A nanobody against a RelE/ParE family toxin

How does a binder hold a surface that is partly greasy and partly charged? On this type II toxin-antitoxin system RelE/ParE family toxin from Caulobacterales, helices display alanines, larger hydrophobic side chains and a tryptophan alongside arginines and glutamates. A nanobody must cover the nonpolar ground without stranding charges away from water. Every structure and effect described here is computed, not measured.

Target: MKVRISAPAAAELAAAVAYLWAENPTAARAVGAAIERAIESLTDFPHRGRSGQFPGTRELPVRNAPYVVIYAVRDEDVLVLRIRHTSRDPSP

Starting nanobody: EVQLQASGGGLVQAGGSLRLSCAASRSIWLMLTMGWYRQAPGKQRELVASINIFGITNYPDSVKGRFAISRDNAENTVYLQMNSLKPEDTAVYYCNTEDFRGRNFWGQGTQVTVSS

Co-folded model of the target and the binder:
């Protein structure tokens, strides 16, 4: 099943990587890779995430990084809606 | 599996312009860096332009001011606008992407020939 990423989620991925990049490029790459692996898994296992807060959404915690992928399973694809930092919600 | 398809090459006279494109088989906005390289016969492959996930570009002096790289995340495509072309720009042009895991992917290349 194809996985597509919304503009907000793409911006959030770039922001997550940018947050770490100036201080620790190795950690920034690792976070990017962890999110990438989580999103790629949805091609084969689109329902592996838990039910989300809103109808039609699911949540997949990212292994080894403090992020969650919020997504919807549609008829022909998976749409990644948001990539949220777990410990900075609701503050930064 | 990421596959890159480069297109837009051809024959053009000196001073002319070409626009190369490179489409990925899946979303390229997961890619940390995208770039264009070129290789003329008997020479080593050289970087022509790069753009990272933050939109930061890099060019060697030989093309700076004449070439412009851009990316379109909605179309999973990277572009190279080449202006003021010179015979020394004649080469096979390859697109390249690097993901966050350090894996590099290459297109098959497209020929650019600049005649005087």
């Amino acid at each position: 099943m194809k996985v597509r990423i919304s503009a907000p989620a793409a911006a959030e991925l770039a922001a997550a990587v940018a947050y770490l990049w100036a201080e620790n490029p190795t950690a920034a790459r690792a976070v990017g890779a962890a999110i990438e692996r989580a999103i790629e898994s949805l091609t084969d296992f689109p329902h592996r995430g838990r039910s989300g807060q809103f109808p039609g959404t699911r949540e997949l915690p990212v292994r080894n990084a403090p992020y969650v992928v919020i997504y919807a399973v549609r008829d022909e694809d998976v749409l990644v809606l948001r990539i949220r930092h777990t410990s900075r919600d609701p503050s930064p | 599996e990421v596959q890159l398809q480069a297109s837009g090459g051809g024959l053009v006279q000196a001073g002319g312009s070409l626009r190369l494109s490179c489409a990925a088989s899946r979303s390229i906005w997961l890619m940390l860096t995208m770039g264009w390289y070129r290789q003329a016969p008997g020479k080593q492959r050289e970087l022509v332009a790069s753009i990272n996930i933050f939109g930061i570009t890099n060019y060697p002096d030989s093309v700076k001011g004449r070439f412009a790289i851009s990316r379109d995340n909605a179309e999973n495509t990277v572009y190279l606008q080449m202006n003021s072309l010179k015979p020394e720009d004649t080469a096979v042009y390859y697109c390249n992407t690097e993901d966050f895991r350090g894996r590099n992917f290459w297109g098959q290349g497209t020929q650019v020939t600049v005649s005087s």

Numbering runs sequentially along each chain, not by an antibody scheme. Changes are always in the nanobody, and each mutant is compared with the incumbent, the best design so far.

1. p.Phe100Asn+p.Arg103Tyr is predicted to impair binding severely. In CDR3, Phe100 lies against the target's Val17, Gly32 and Ala33, while Arg103 pairs with its Glu40. The mutant gives up both a hydrophobic ring and a charge, and no reliable pose emerges, so the starting design stays.

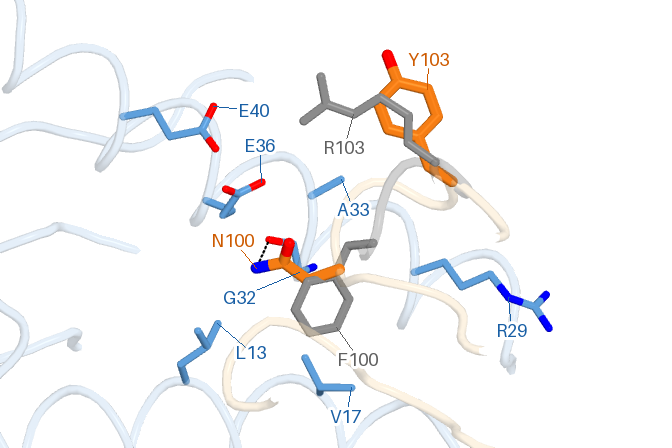
p.Phe100Asn+p.Arg103Tyr near target Val17, Gly32, Ala33 and Glu40, with old side chains gray, new ones orange and target residues blue. These views use one predicted model apiece and draw its polar contacts as dashes; the text counts only contacts that most of the models share.

2. p.Leu32Phe+p.Phe100Trp underperforms in silico. In CDR1, Phe32 keeps leucine's contact with target Trp21 and adds Arg29. Trp100 keeps the old ring's partners and extends to target Arg29 and Glu36. However, CDR2's Ile53 leaves target Ala14, so the extra bulk may be displacing another loop.

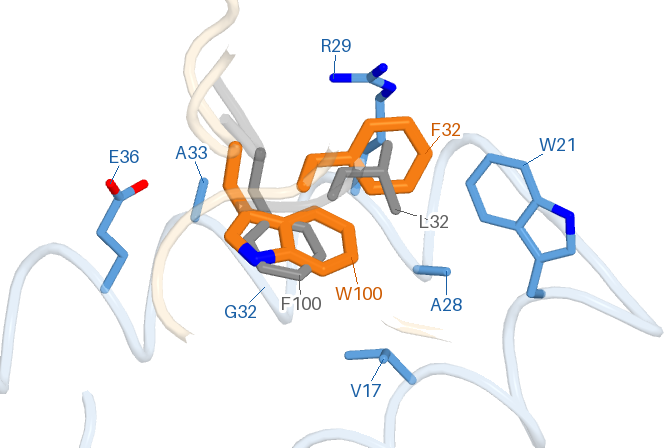
p.Leu32Phe+p.Phe100Trp with target Val17, Trp21, Arg29 and Glu36.

3. With p.Arg26His+p.Phe54Tyr, predicted binding is weaker. CDR1's Arg26 has no steady partner, whereas histidine reaches target Lys2. In CDR2, Tyr54 covers the same target residues as phenylalanine: Val17, Ala18 and Trp21. These contacts do not explain the decline.

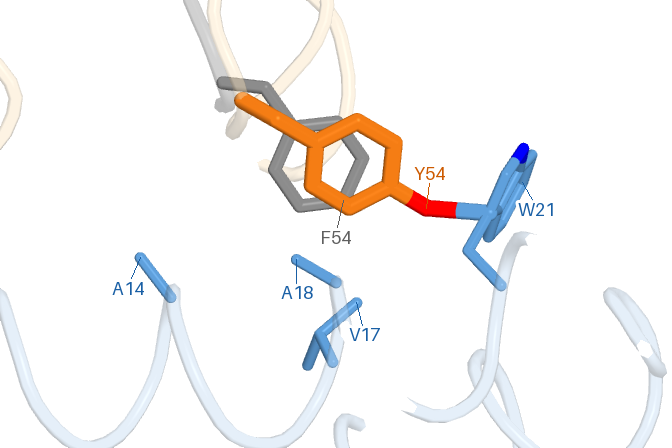
p.Phe54Tyr with target Val17, Ala18 and Trp21.

4. p.Phe54Ile+p.Ile56Tyr is predicted to improve binding and becomes the incumbent. Ile54 holds the same patch without a ring, and Tyr56 meets target Trp21, which Ile56 did not steadily reach. The nanobody's Ile53 also gains target Val17, and Phe100 gains a backbone hydrogen bond to target Glu36. Fuller coverage of the hydrophobic patch may help, though neither change is tested alone.

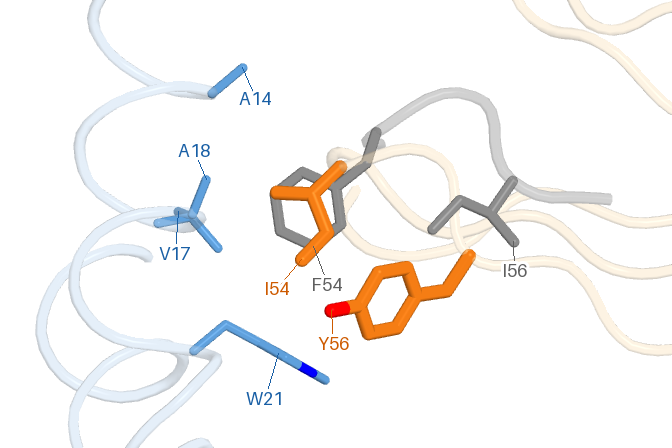
p.Phe54Ile+p.Ile56Tyr with target Val17, Ala18 and Trp21.

5. p.Ser27Leu+p.Phe100Arg is predicted to be highly damaging, leaving no dependable pose. CDR1's Ser27 only grazes target Val3, so the likelier cause is at 100, where a charge replaces the ring lying on the target's nonpolar Val17, Gly32 and Ala33.

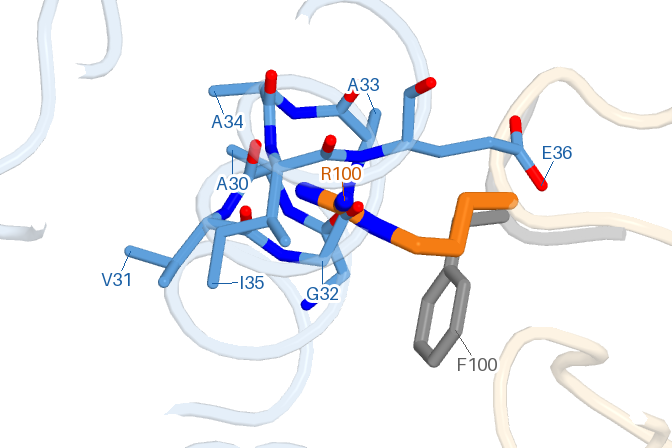
p.Phe100Arg, laid onto the incumbent's pose, with target Arg29, Gly32, Ala33 and Glu36.

6. p.Ile53Tyr+p.Arg101Lys underperforms badly in silico, and the model cannot place it with confidence. Ile53 fits against target Leu13, Ala14 and Val17, where tyrosine may be too large. CDR3's Arg101 bridges target Glu36 and Glu40; lysine keeps the charge but lacks the broad guanidinium group suited to two partners.

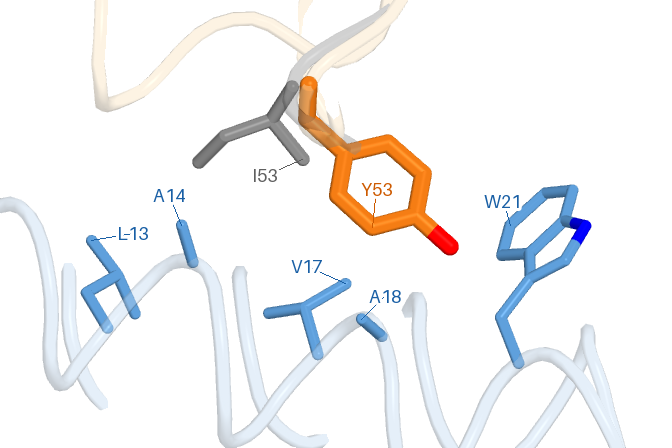
p.Ile53Tyr with target Leu13, Ala14 and Val17.

7. Predicted binding is much weaker with p.Glu98Leu+p.Arg101Glu. CDR3's Glu98 forms a salt bridge with target Arg29, while leucine finds no partner. Glu101 pairs with target Arg37, which previously faced a like charge, but forfeits the bridges to Glu36 and Glu40. Placing an acid near those two glutamates probably costs more than the new pairing returns.

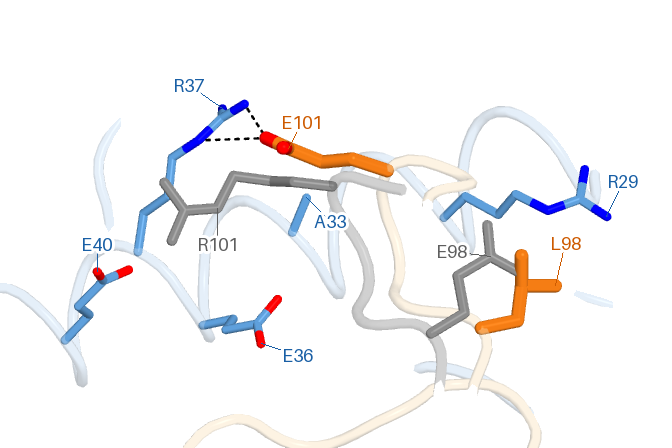
p.Glu98Leu+p.Arg101Glu with target Arg29, Glu36, Arg37 and Glu40.

8. p.Ile28Leu+p.Leu30Glu is predicted to impair binding greatly, and no trustworthy pose results. In CDR1, Ile28 merely brushes target Val3 and Ile5, but Leu30 rests on target Ala10 and Leu13. Burying a carboxylate there is plausibly the larger problem.

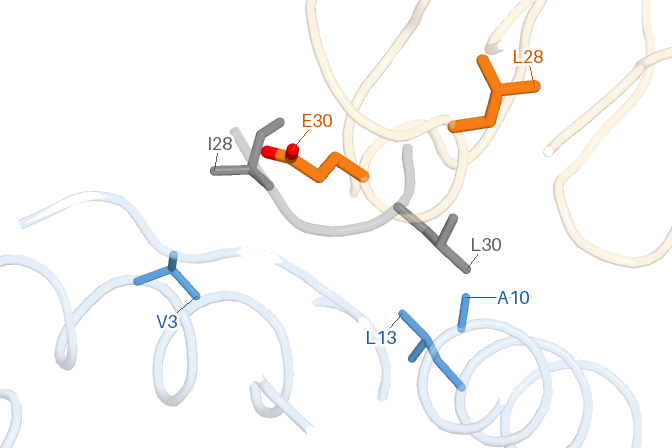
p.Ile28Leu+p.Leu30Glu with target Val3, Ala10 and Leu13.

9. p.Ile54Ser+p.Arg103Lys falls far below the incumbent in silico. Serine trades packing on target Val17, Ala18 and Trp21 for a hydrogen bond to Ala18's backbone, and neighboring Ile53 loses target Leu13. Lys103 fails to keep arginine's bridge to target Glu40. Both the hydrophobic and the charged side lose support.

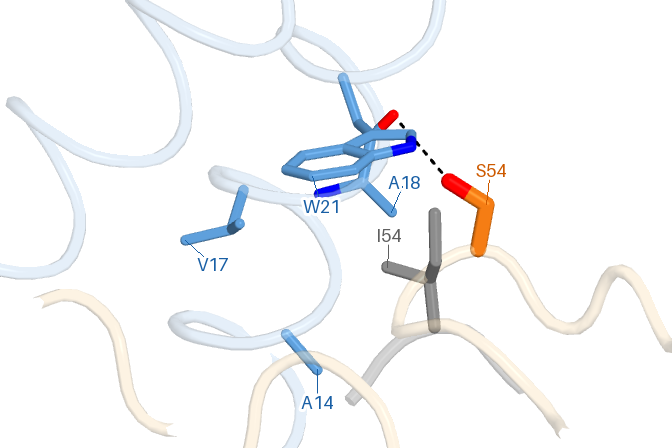
p.Ile54Ser with target Val17, Ala18 and Trp21.

10. p.Trp29Ala+p.Ile54Phe is predicted to be advantageous and is carried forward. In the incumbent, CDR1's Trp29 lies on target Glu36, Ile39 and Glu40; alanine instead sits against Ala10 and the strand residue Ile5. The nanobody's Arg26 gains a salt bridge to target Glu40, while Phe54 keeps isoleucine's partners. Removing the indole may let CDR1 settle better, although Leu30 loses target Leu13 and Ile53 loses Val17.

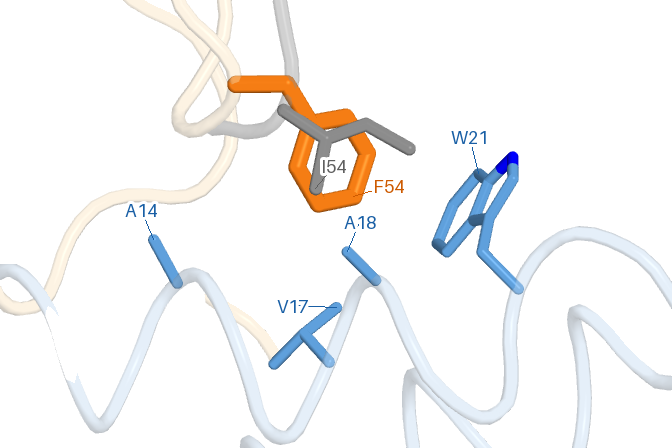
p.Ile54Phe with target Val17, Ala18 and Trp21.

11. p.Thr33Asn+p.Phe54Met outperforms the incumbent in silico and replaces it. CDR1's Asn33 lightly touches target Arg29, where threonine had no steady contact. Met54 retains target Val17, Ala18 and Trp21, and Ile53 regains Val17. Flexible methionine may leave its neighbor more room, but the two changes cannot be separated.

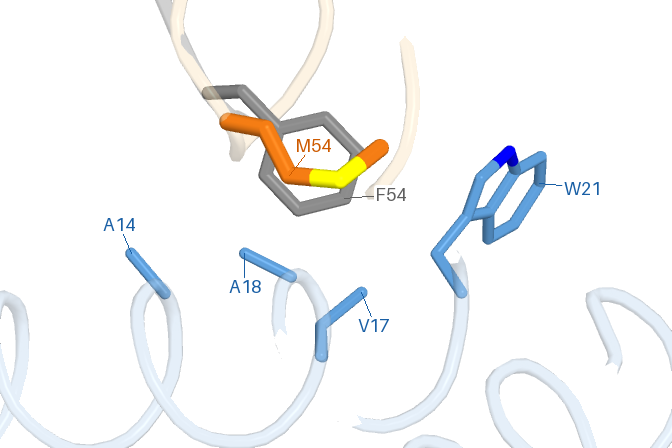
p.Phe54Met with target Val17, Ala18 and Trp21.

12. p.Ser27Asn+p.Met54Tyr is predicted to be tolerated, with no clear gain, so the incumbent stays. Where serine skims target Ile5, Asn27 packs against it and hydrogen-bonds to Val3's backbone. Tyr54 exchanges target Trp21 for Ala14, and Arg103 loses its bridge to target Glu40. Gains and losses may cancel.

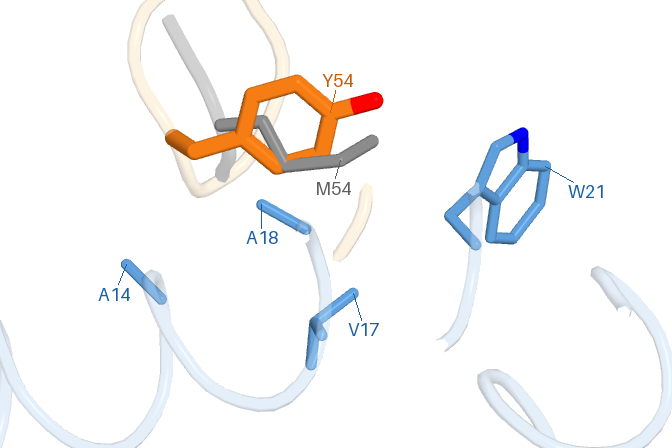
p.Met54Tyr with target Ala14, Val17, Ala18 and Trp21.

13. With p.Leu30Ser+p.Leu32Ser, predicted binding is far weaker. Leu30 now lies on target Ile5 and Ile39, and Leu32 on target Trp21 and Arg29. The short, polar serines make only glancing contacts, which suggests that CDR1 needs hydrophobic bulk at one or both positions.

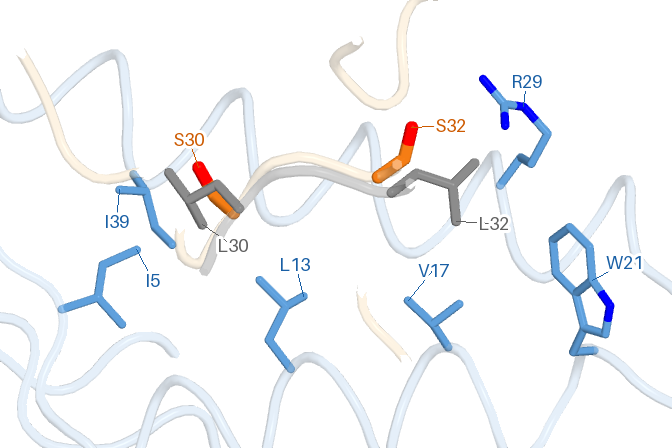
p.Leu30Ser+p.Leu32Ser with target Ile5, Trp21, Arg29 and Ile39.

14. p.Phe100Tyr+p.Arg101Asn is predicted to be very damaging. Tyr100 preserves the ring's packing and adds a backbone hydrogen bond to target Glu36. Short, neutral Asn101 cannot replace arginine's bridges to target Glu36 and Glu40, making it the likelier cause. Met54 also slips off target Val17.

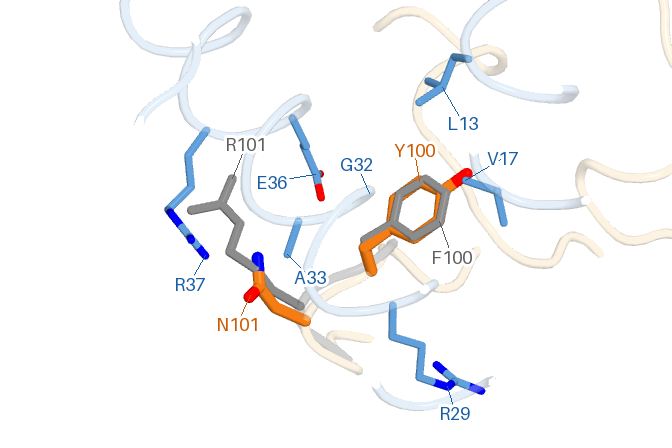
p.Phe100Tyr+p.Arg101Asn with target Val17, Ala33, Glu36 and Arg37.

15. p.Leu32Pro+p.Glu98Pro underperforms by a wide margin in silico. Neither proline holds the target, so Leu32's packing on target Trp21 and Arg29 disappears along with Glu98's salt bridge. Met54 also loses target Val17 and Trp21, perhaps because proline's constrained backbone reshapes the loops.

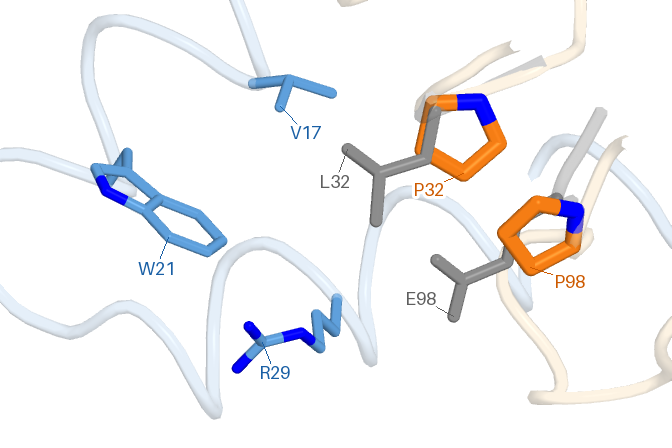
p.Leu32Pro+p.Glu98Pro with target Val17, Trp21 and Arg29.

16. p.Ser27Ile+p.Arg103Asn is predicted to impair binding. Ile27 turns a glancing contact into packing on target Val3 and Ile5, but Ala29 loses Ile5, and Asn103 abandons target Glu40. That bridge also vanishes in mutant 12 without a net penalty, so its loss may be only part of the explanation.

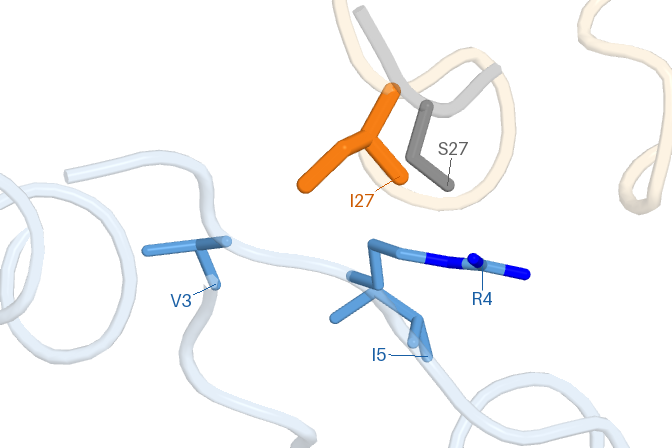
p.Ser27Ile with target Val3, Arg4 and Ile5.

17. Predicted binding is weaker with p.Asn33Leu+p.Met54Phe. Leu33 gives up the light contact with target Arg29. Phe54 covers the same residues as methionine, but Ile53 again loses target Val17, echoing mutant 10 and suggesting that this ring can crowd its neighbor.

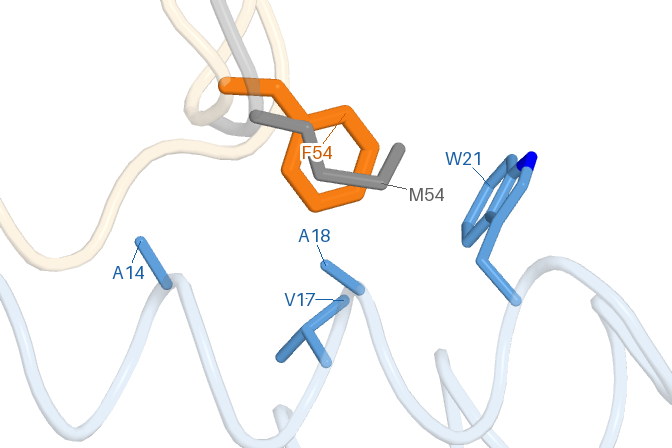
p.Met54Phe with target Val17, Ala18 and Trp21.

The best design is mutant 11, which differs from the start by p.Trp29Ala+p.Thr33Asn+p.Phe54Met+p.Ile56Tyr. Its predicted binding is far stronger and its interface is modelled with confidence, although Tyr56 is no longer among the main contacts.

Best nanobody: EVQLQASGGGLVQAGGSLRLSCAASRSIALMLNMGWYRQAPGKQRELVASINIMGYTNYPDSVKGRFAISRDNAENTVYLQMNSLKPEDTAVYYCNTEDFRGRNFWGQGTQVTVSS

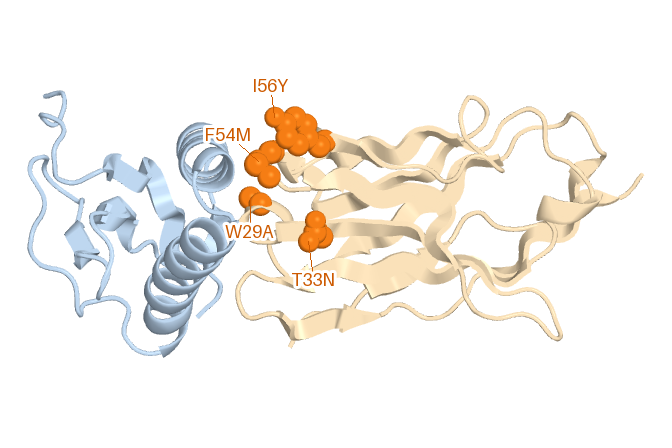
The whole complex, with the target pale blue, the nanobody pale orange and side chains that differ from the start as orange spheres.

The predictions favor moderately sized hydrophobic side chains over the target's nonpolar face: Leu30 on its Ile5 and Ile39, Leu32 on its Trp21, Ile53 on its Leu13, Ala14 and Val17, and Phe100 over its Gly32 and Ala33. Position 54 accepts several kinds of hydrophobic side chain against target Val17 and Ala18, with methionine in the best design, and a small alanine suits position 29. On the charged side, the predictions favor Glu98 opposite target Arg29, Arg101 between target Glu36 and Glu40, and, less certainly, Arg103 beside Glu40.

Because changes come in pairs, individual preferences remain inferences. Still, the predictions argue against small polar or charged residues on the hydrophobic patches, prolines at 32 and 98, and replacing Arg101, even with lysine. Larger rings at 32, 53 and 100 also appear only in designs predicted to bind more weakly, so extra bulk is no sure route to a better fit.